A proline in an exposed loop marks the binding site on this Streptomyces N-acetyltransferase domain-containing protein. The starting design, a 64-residue minibinder, surrounds it with leucine and tyrosine side chains and extends across the neighbouring strand and helices.

Target sequence: MSEIEIRDDRAAGRLEAFSGDEVVGHIEYFVLDSPAQALVPVHTIVEPAHEGKGIAGSLARELYAIAEREGTVVAPLCPYVTKWAERHPDEAPAADPALLRAAKEWLAAHPGRF

Starting binder: MLAFYRENPEEIVAYFVEIFGFSEEEARRRLERVLAAGSDYEAARRNGRDPEQAYQDYKAALSA

The two are predicted to dock like this:
Amino acid sequence: MSEIEIRDDRAAGRLEAFSGDEVVGHIEYFVLDSPAQALVPVHTIVEPAHEGKGIAGSLARELYAIAEREGTVVAPLCPYVTKWAERHPDEAPAADPALLRAAKEWLAAHPGRF
Amino acid sequence: MLAFYRENPEEIVAYFVEIFGFSEEEARRRLERVLAAGSDYEAARRNGRDPEQAYQDYKAALSA
């Protein structure tokens, strides 16, 4: 079992990995409302001292699990999550291309958000 | 993640260009800043120094 705890700060759009009380990595995301509700990971960051512990993969897995529990989907713009999803198709359904286009359009309309 | 950036530099450049609209030149400069900050972080740890500033630089390079 991993000693890493993952918590979703929905208001901030951050999925955080904790080692004890310390945040050691996170995914920054936004919520897209149209054409469908989706979680859109944009950045994945892990403190370099914690590399090799599977933290980024655990964060990606939890993001997809959250979406499933909420009845929404994930539309990844982050390259790590995109590659993770390609390696885990049974846990990470492919995003609709229209949804990915909408996610990119949202970011273009909100410069400086990430 | 630092390993991911080191192993996939062209994918990261493409991400900066496609997702954030940077020129290829700016995208490569940002990747260089990410990698330099990651190396500075590692060096601080090896030398018993506090790597916090290097970690903040690492995060900022990914966002800026």
């Amino acid at each position: 079992m991993s000693e890493i705890e993952i918590r979703d700060d929905r208001a901030a759009g951050r999925l955080e990995a904790f080692s004890g009380d310390e945040v050691v990595g996170h995914i920054e995301y936004f919520v897209l409302d149209s054409p469908a509700q989706a979680l859109v990971p944009v950045h994945t960051i892990v403190e370099p001292a914690h590399e090799g512990k599977g933290i980024a993969g655990s964060l990606a897995r939890e993001l997809y699990a959250i979406a499933e529990r909420e009845g929404t989907v994930v539309a990844p713009l982050c390259p790590y999550v995109t590659k993770w999803a390609e390696r885990h198709p049974d846990e990470a359904p492919a995003a609709d291309p229209a949804l990915l286009r909408a996610a990119k359009e949202w970011l273009a309309a909100h410069p400086g958000r990430f | 993640m630092l390993a991911f950036y080191r192993e996939n530099p062209e994918e990261i450049v493409a991400y900066f260009v496609e997702i954030f609209g940077f020129s290829e030149e700016e995208a490569r400069r940002r990747l260089e800043r990410v990698l330099a900050a990651g190396s500075d972080y590692e060096a601080a740890r090896r030398n018993g120094r506090d790597p916090e500033q290097a970690y903040q630089d690492y995060k900022a390079a990914l966002s800026a």

All structures, and the direction of every change in binding, come from computation and have not been checked by measurement.

## Trial 1: Phe22 and Leu62

Methionine in place of both Phe22 and Leu62 of the starting binder is predicted to improve binding. Met62 keeps leucine's contact with target Ile45 and adds a backbone hydrogen bond to target His43, while position 22 makes no lasting contact. A better fit along the strand is plausible, though either substitution could be responsible. This design becomes the current lead.

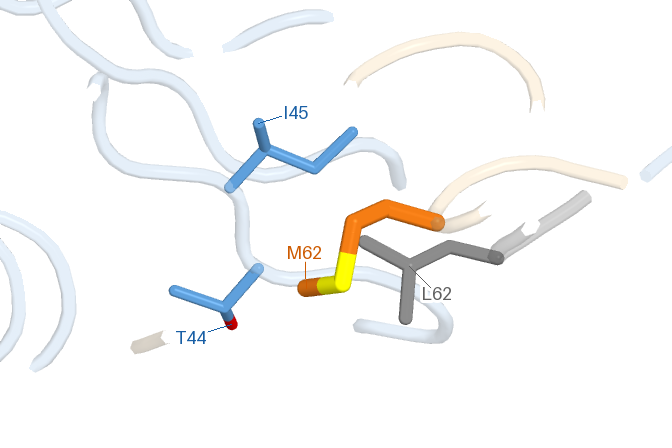
Methionine (orange) in place of binder Leu62 (gray), beside target Thr44 and Ile45 (blue). Only one of the repeated predictions is pictured each time, with dashes for its possible hydrogen bonds; the text counts only contacts that most of the models share.

## Trial 2: Glu11 and Ala64

With aspartate in place of Glu11 and glutamate in place of Ala64, the binder comes out behind the current lead in the prediction. Asp11 retains the salt bridge to target Lys83, and position 64 still only grazes target Phe114, so the contacts leave the loss unexplained.

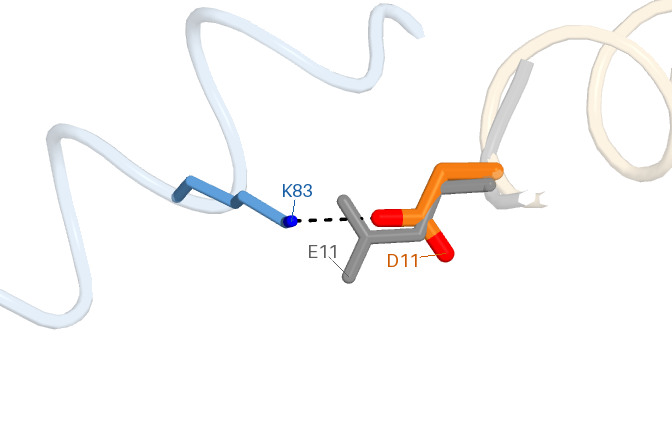
Aspartate in place of binder Glu11, beside target Lys83.

## Trial 3: Met1 and Tyr41

Histidine in place of Met1 and tryptophan in place of Tyr41 are predicted to impair binding greatly. His1 gains a hydrogen bond to the backbone of target Thr44 but loses methionine's contacts with target Val46 and Tyr80. Trp41 forfeits the hydrogen bond to target Glu47, and binder Tyr55 leaves target Glu47 and Pro48, perhaps crowded out by the larger ring.

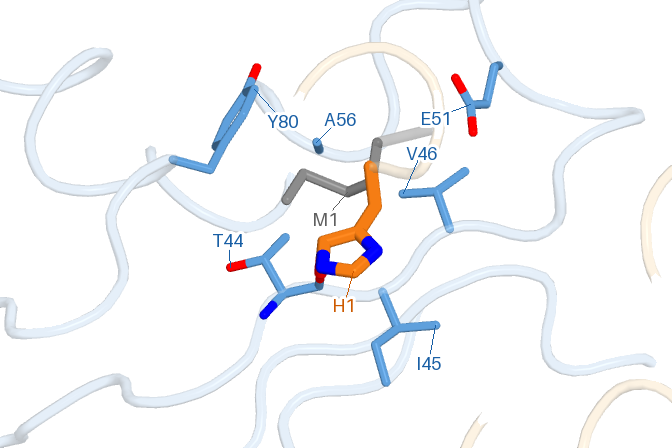
Histidine in place of binder Met1, among target Thr44, Ile45, Val46, Glu51 and Tyr80.

## Trial 4: Glu26 and Ser63

A binder with aspartate in place of Glu26 and arginine in place of Ser63 comes out ahead in the prediction. Where serine hydrogen-bonds to target Glu28, the longer, positive arginine lies against it and forms a salt bridge, which may outweigh repulsion from nearby target Arg14. Binder position 26 stays off the interface. Both substitutions join the current lead.

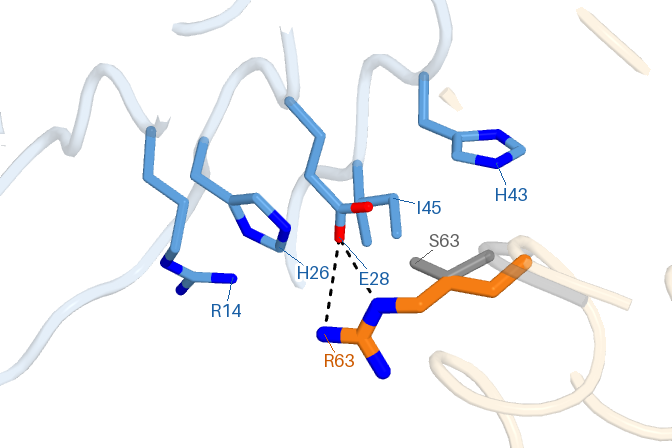
Arginine in place of binder Ser63, near target Arg14, Glu28 and Ile45.

## Trial 5: Leu2 and Phe20

Alanine in place of Leu2 and tyrosine in place of Phe20 put the binder far behind in the prediction. The small alanine no longer reaches target Pro48. Tyr20 hydrogen-bonds to target His43 but gives up target Val42 and Phe114, suggesting that the polar gain cannot repay the lost nonpolar contact.

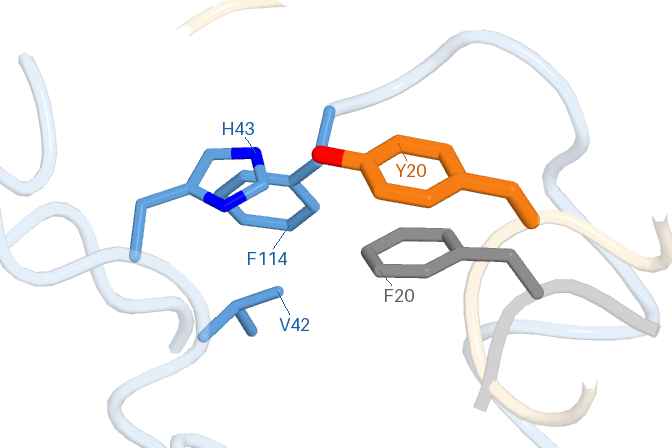
Tyrosine in place of binder Phe20, with target Val42, His43 and Phe114.

## Trial 6: Leu2 and Glu11

Tyrosine in place of Leu2, paired with aspartate in place of Glu11, is predicted to impair binding. Tyr2 preserves the contacts with target Pro48 and Glu51. Asp11 keeps the salt bridge to target Lys83 but, being shorter, no longer lies along that side chain, which may contribute.

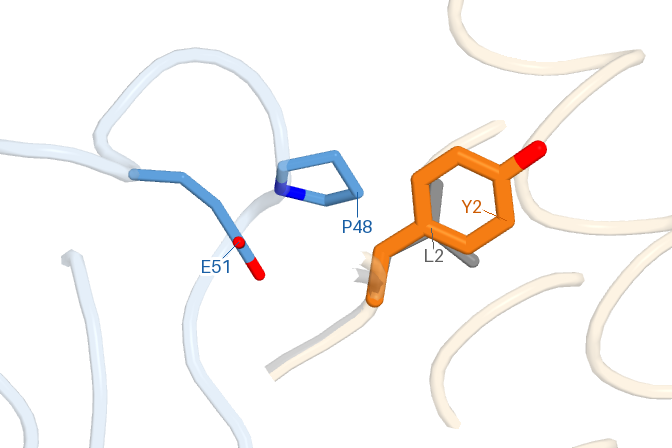
Tyrosine in place of binder Leu2, beside target Pro48 and Glu51.

## Trial 7: Tyr58 and Arg63

With methionine in place of Tyr58 and asparagine in place of Arg63, the binder falls far behind in the prediction. Position 58 trades target Pro48 for Ile45, and position 63 exchanges its salt bridge to target Glu28 for a hydrogen bond to the backbone of target Phe114. The whole binder settles differently, possibly for want of these anchors, and its Met1 loses target Val46, Glu51 and Tyr80.

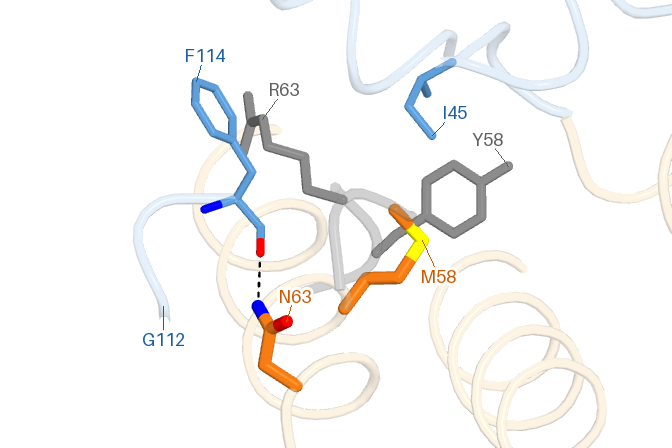
Methionine in place of binder Tyr58 and asparagine in place of Arg63, near target Ile45 and Phe114, with the old binder overlaid on the new pose.

## Trial 8: Glu11 and Ala54

Alanine in place of Glu11 and glycine in place of Ala54 are predicted to impair binding severely. Ala11 has no charge to pair with target Lys83, and that contact disappears. Binder position 54 has no steady partner on the target, but a flexible glycine could destabilise its helix.

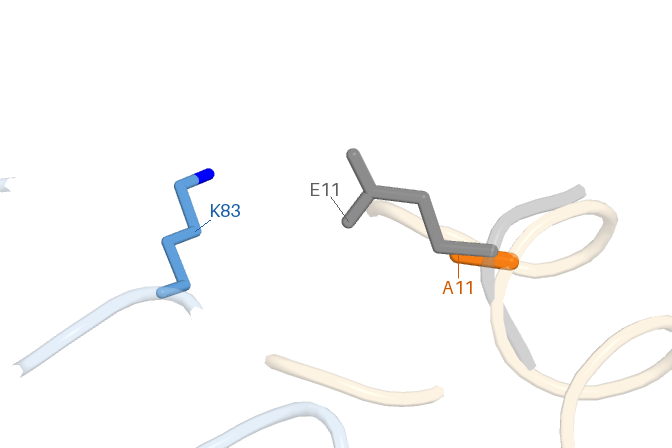
Alanine in place of binder Glu11, near target Lys83.

## Trial 9: Phe20 and Tyr55

A binder carrying tyrosine in place of Phe20 and phenylalanine in place of Tyr55 comes out far behind in the prediction. Tyr20 again loses target Val42 and Phe114, whereas Phe55 still rests against target Glu47 and Pro48. This points toward position 20 without clearing position 55.

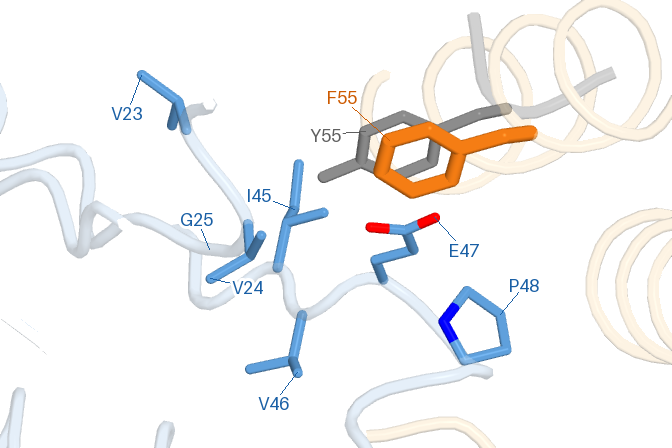
Phenylalanine in place of binder Tyr55, near target Val24, Glu47 and Pro48.

## Trial 10: Glu11 and Tyr58

Leucine in place of Glu11 and serine in place of Tyr58 are predicted to impair binding greatly. Leu11 touches target Pro79 and Lys83 but cannot form the salt bridge, and Ser58 falls short of target Pro48. Binder Tyr41 also loses its hydrogen bond to target Glu47, suggesting a looser hold on the loop.

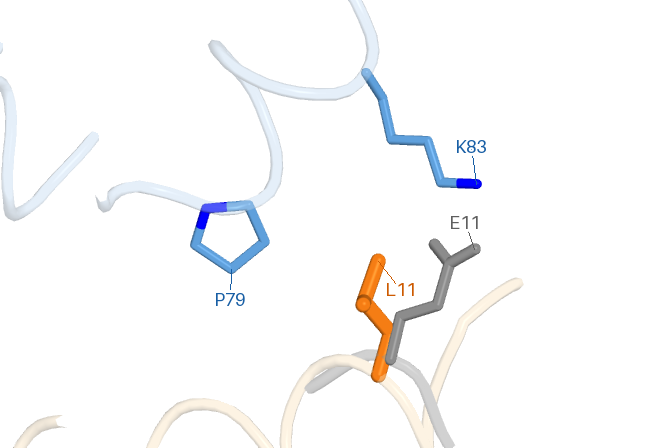
Leucine in place of binder Glu11, beside target Pro79 and Lys83.

## Trial 11: Leu2 and Arg45

With lysine in place of Leu2 and leucine in place of Arg45, the binder lands far behind in the prediction. Lys2 keeps the backbone hydrogen bond to target Glu51 but leaves target Pro48, whose nonpolar ring probably suits leucine better. Leu45 touches target Ala49 as arginine does, but removes a positive charge near an acidic loop.

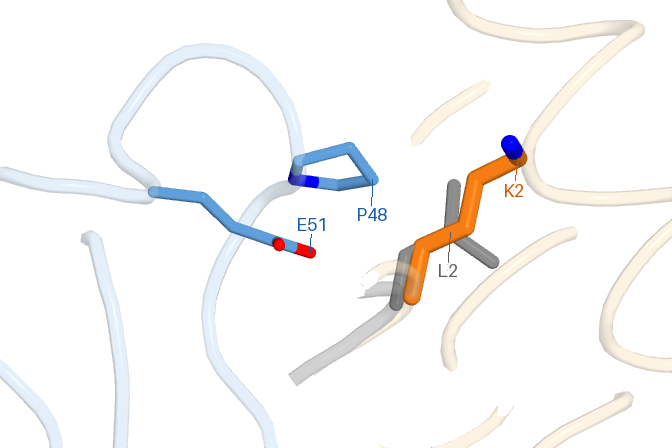
Lysine in place of binder Leu2, near target Pro48 and Glu51.

## Trial 12: Leu2 and Tyr41

Isoleucine in place of Leu2 and tryptophan in place of Tyr41 are predicted to impair binding sharply. Ile2 keeps leucine's partners. Trp41 again lacks the hydrogen bond to target Glu47, and both Tyr55 and Tyr58 of the binder part from target Pro48, consistent with a ring too bulky for this cluster.

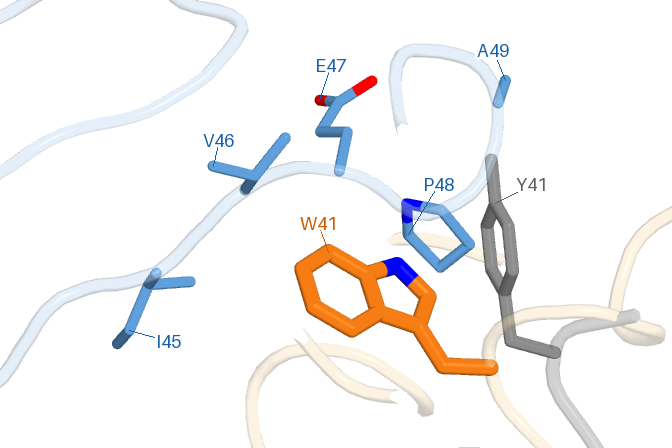
Tryptophan in place of binder Tyr41, along target Ile45 to Ala49.

## Trial 13: Leu2 and Glu18

Phenylalanine in place of Leu2 and aspartate in place of Glu18 leave the binder far behind in the prediction. Phe2 still meets target Pro48 and Glu51, and Asp18 loses only a marginal contact with target Lys104. These differences do not account for so large a drop.

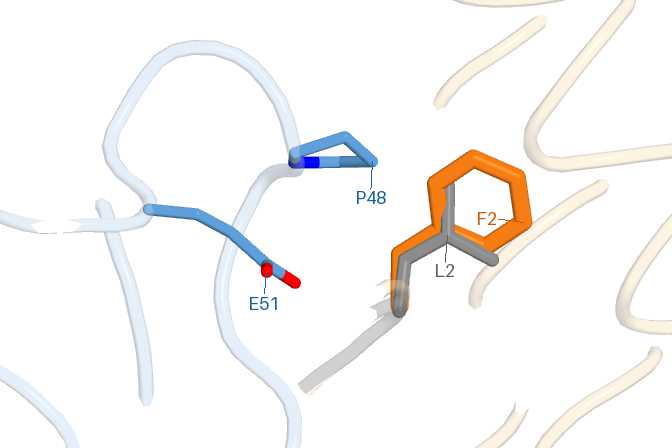
Phenylalanine in place of binder Leu2, beside target Pro48 and Glu51.

## Trial 14: Asn8 and Tyr55

Together, leucine in place of Asn8 and phenylalanine in place of Tyr55 are predicted to impair binding. Leu8 makes fuller contact with target Lys83, but Phe55 keeps only target Glu47 and loses Pro48. Since Phe55 retains that proline in trial 9, the cause is uncertain.

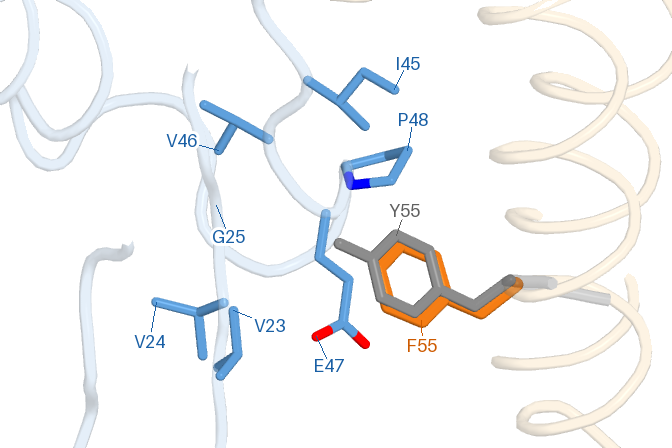
Phenylalanine in place of binder Tyr55, with target Val24, Glu47 and Pro48.

## Trial 15: Arg49 and Glu52

With glutamate in place of Arg49 and arginine in place of Glu52, the binder comes out ahead in the prediction. Neither position engages the target before or after, but binder Arg45 gains a salt bridge to target Glu47. The rearranged charges may favor that pairing indirectly. Both substitutions enter the current lead.

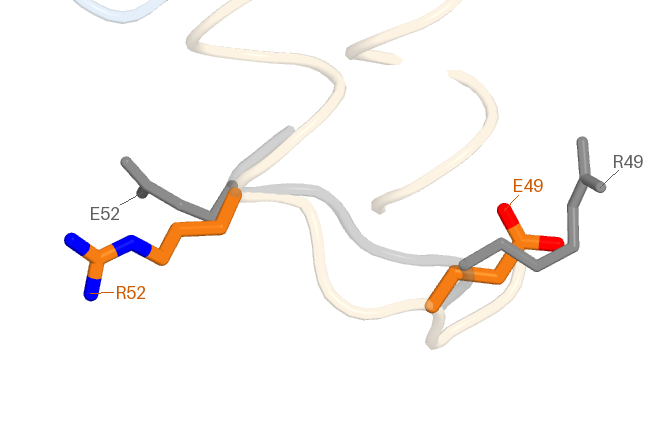
Glutamate in place of binder Arg49 and arginine in place of Glu52, with no target residue close enough to show.

## Trial 16: Phe4 and Phe20

Leucine in place of both Phe4 and Phe20 is predicted to impair binding greatly. Leu4 still touches target Pro79, Tyr80 and Lys83, but Leu20 keeps only target His43, losing Val42 and Phe114. The salt bridges to target Lys104 and Glu47 also disappear. Leucine probably covers these surfaces less fully than an aromatic ring.

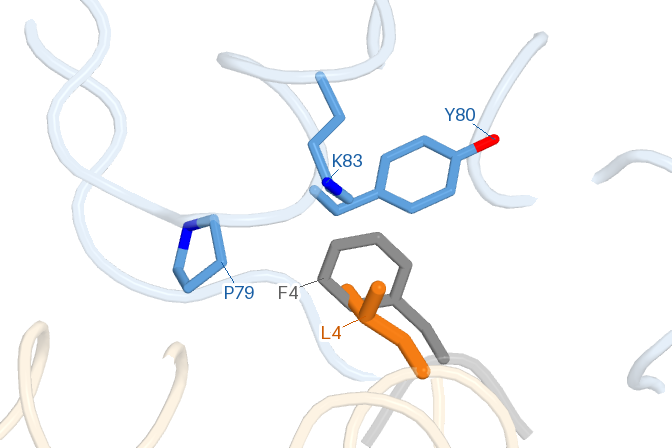
Leucine in place of binder Phe4, beside target Pro79, Tyr80 and Lys83.

## Trial 17: Tyr15 and Phe20

Glycine in place of Tyr15 and tyrosine in place of Phe20 set the binder far behind in the prediction. Glycine removes the hydrogen bonds to target His43 and the backbone of target Val42, along with the contact with target Pro79. Tyr20 merely brushes the target, so the binder's second helix appears to lose much of its grip.

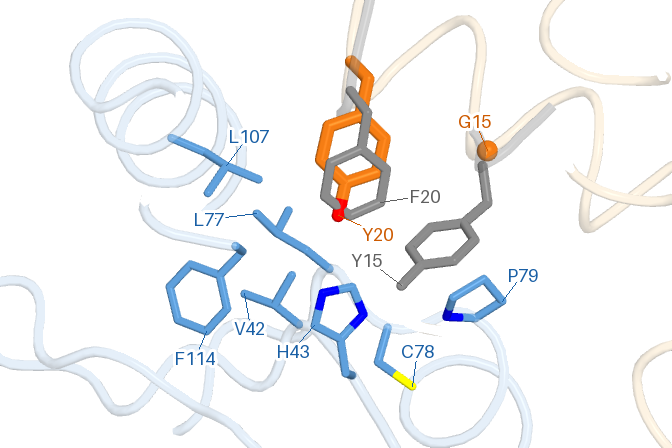
Glycine in place of binder Tyr15 and tyrosine in place of Phe20, near target Val42, His43, Pro79 and Phe114.

## What the target asks of a binder

The best design overall comes from trial 15 and is far ahead of the start in the prediction, with a confidently modelled interface. It carries Met22, Asp26, Glu49, Arg52, Met62 and Arg63.

Final binder: MLAFYRENPEEIVAYFVEIFGMSEEDARRRLERVLAAGSDYEAARRNGEDPRQAYQDYKAAMRA

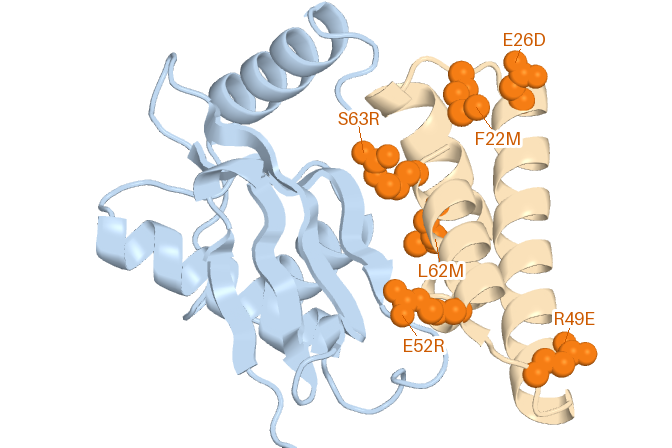
The final complex, with the target pale blue, the binder pale orange and the substituted side chains as orange spheres.

Because substitutions come in pairs, preferences at single positions are inferences. The predictions favor enclosing target Pro48 with leucine at binder position 2 and tyrosines at 41, 55 and 58, while a flexible Met1 reaches target Val46 and Tyr80 and the amino-terminal backbone hydrogen-bonds to target Glu51. They also favor aromatic rings at binder positions 4, 15 and 20: Phe4 and Tyr15 against target Pro79, with the tyrosine hydrogen-bonding to the strand, and Phe20 against target Val42 and Phe114.

Around this core, the predictions favor binder Met62 on target Ile45 and complementary charges: binder Glu11 and Glu18 opposite target Lys83 and Lys104, and binder Arg45 and Arg63 opposite target Glu47 and Glu28. They disfavor designs that replace binder Leu2, put tryptophan at 41 or tyrosine or leucine at 20, remove the hydroxyl at 55 or the rings at 15 and 58, or shorten or neutralise the salt-bridging side chains. Every predicted gain leaves the core residues in place and adjusts their surroundings.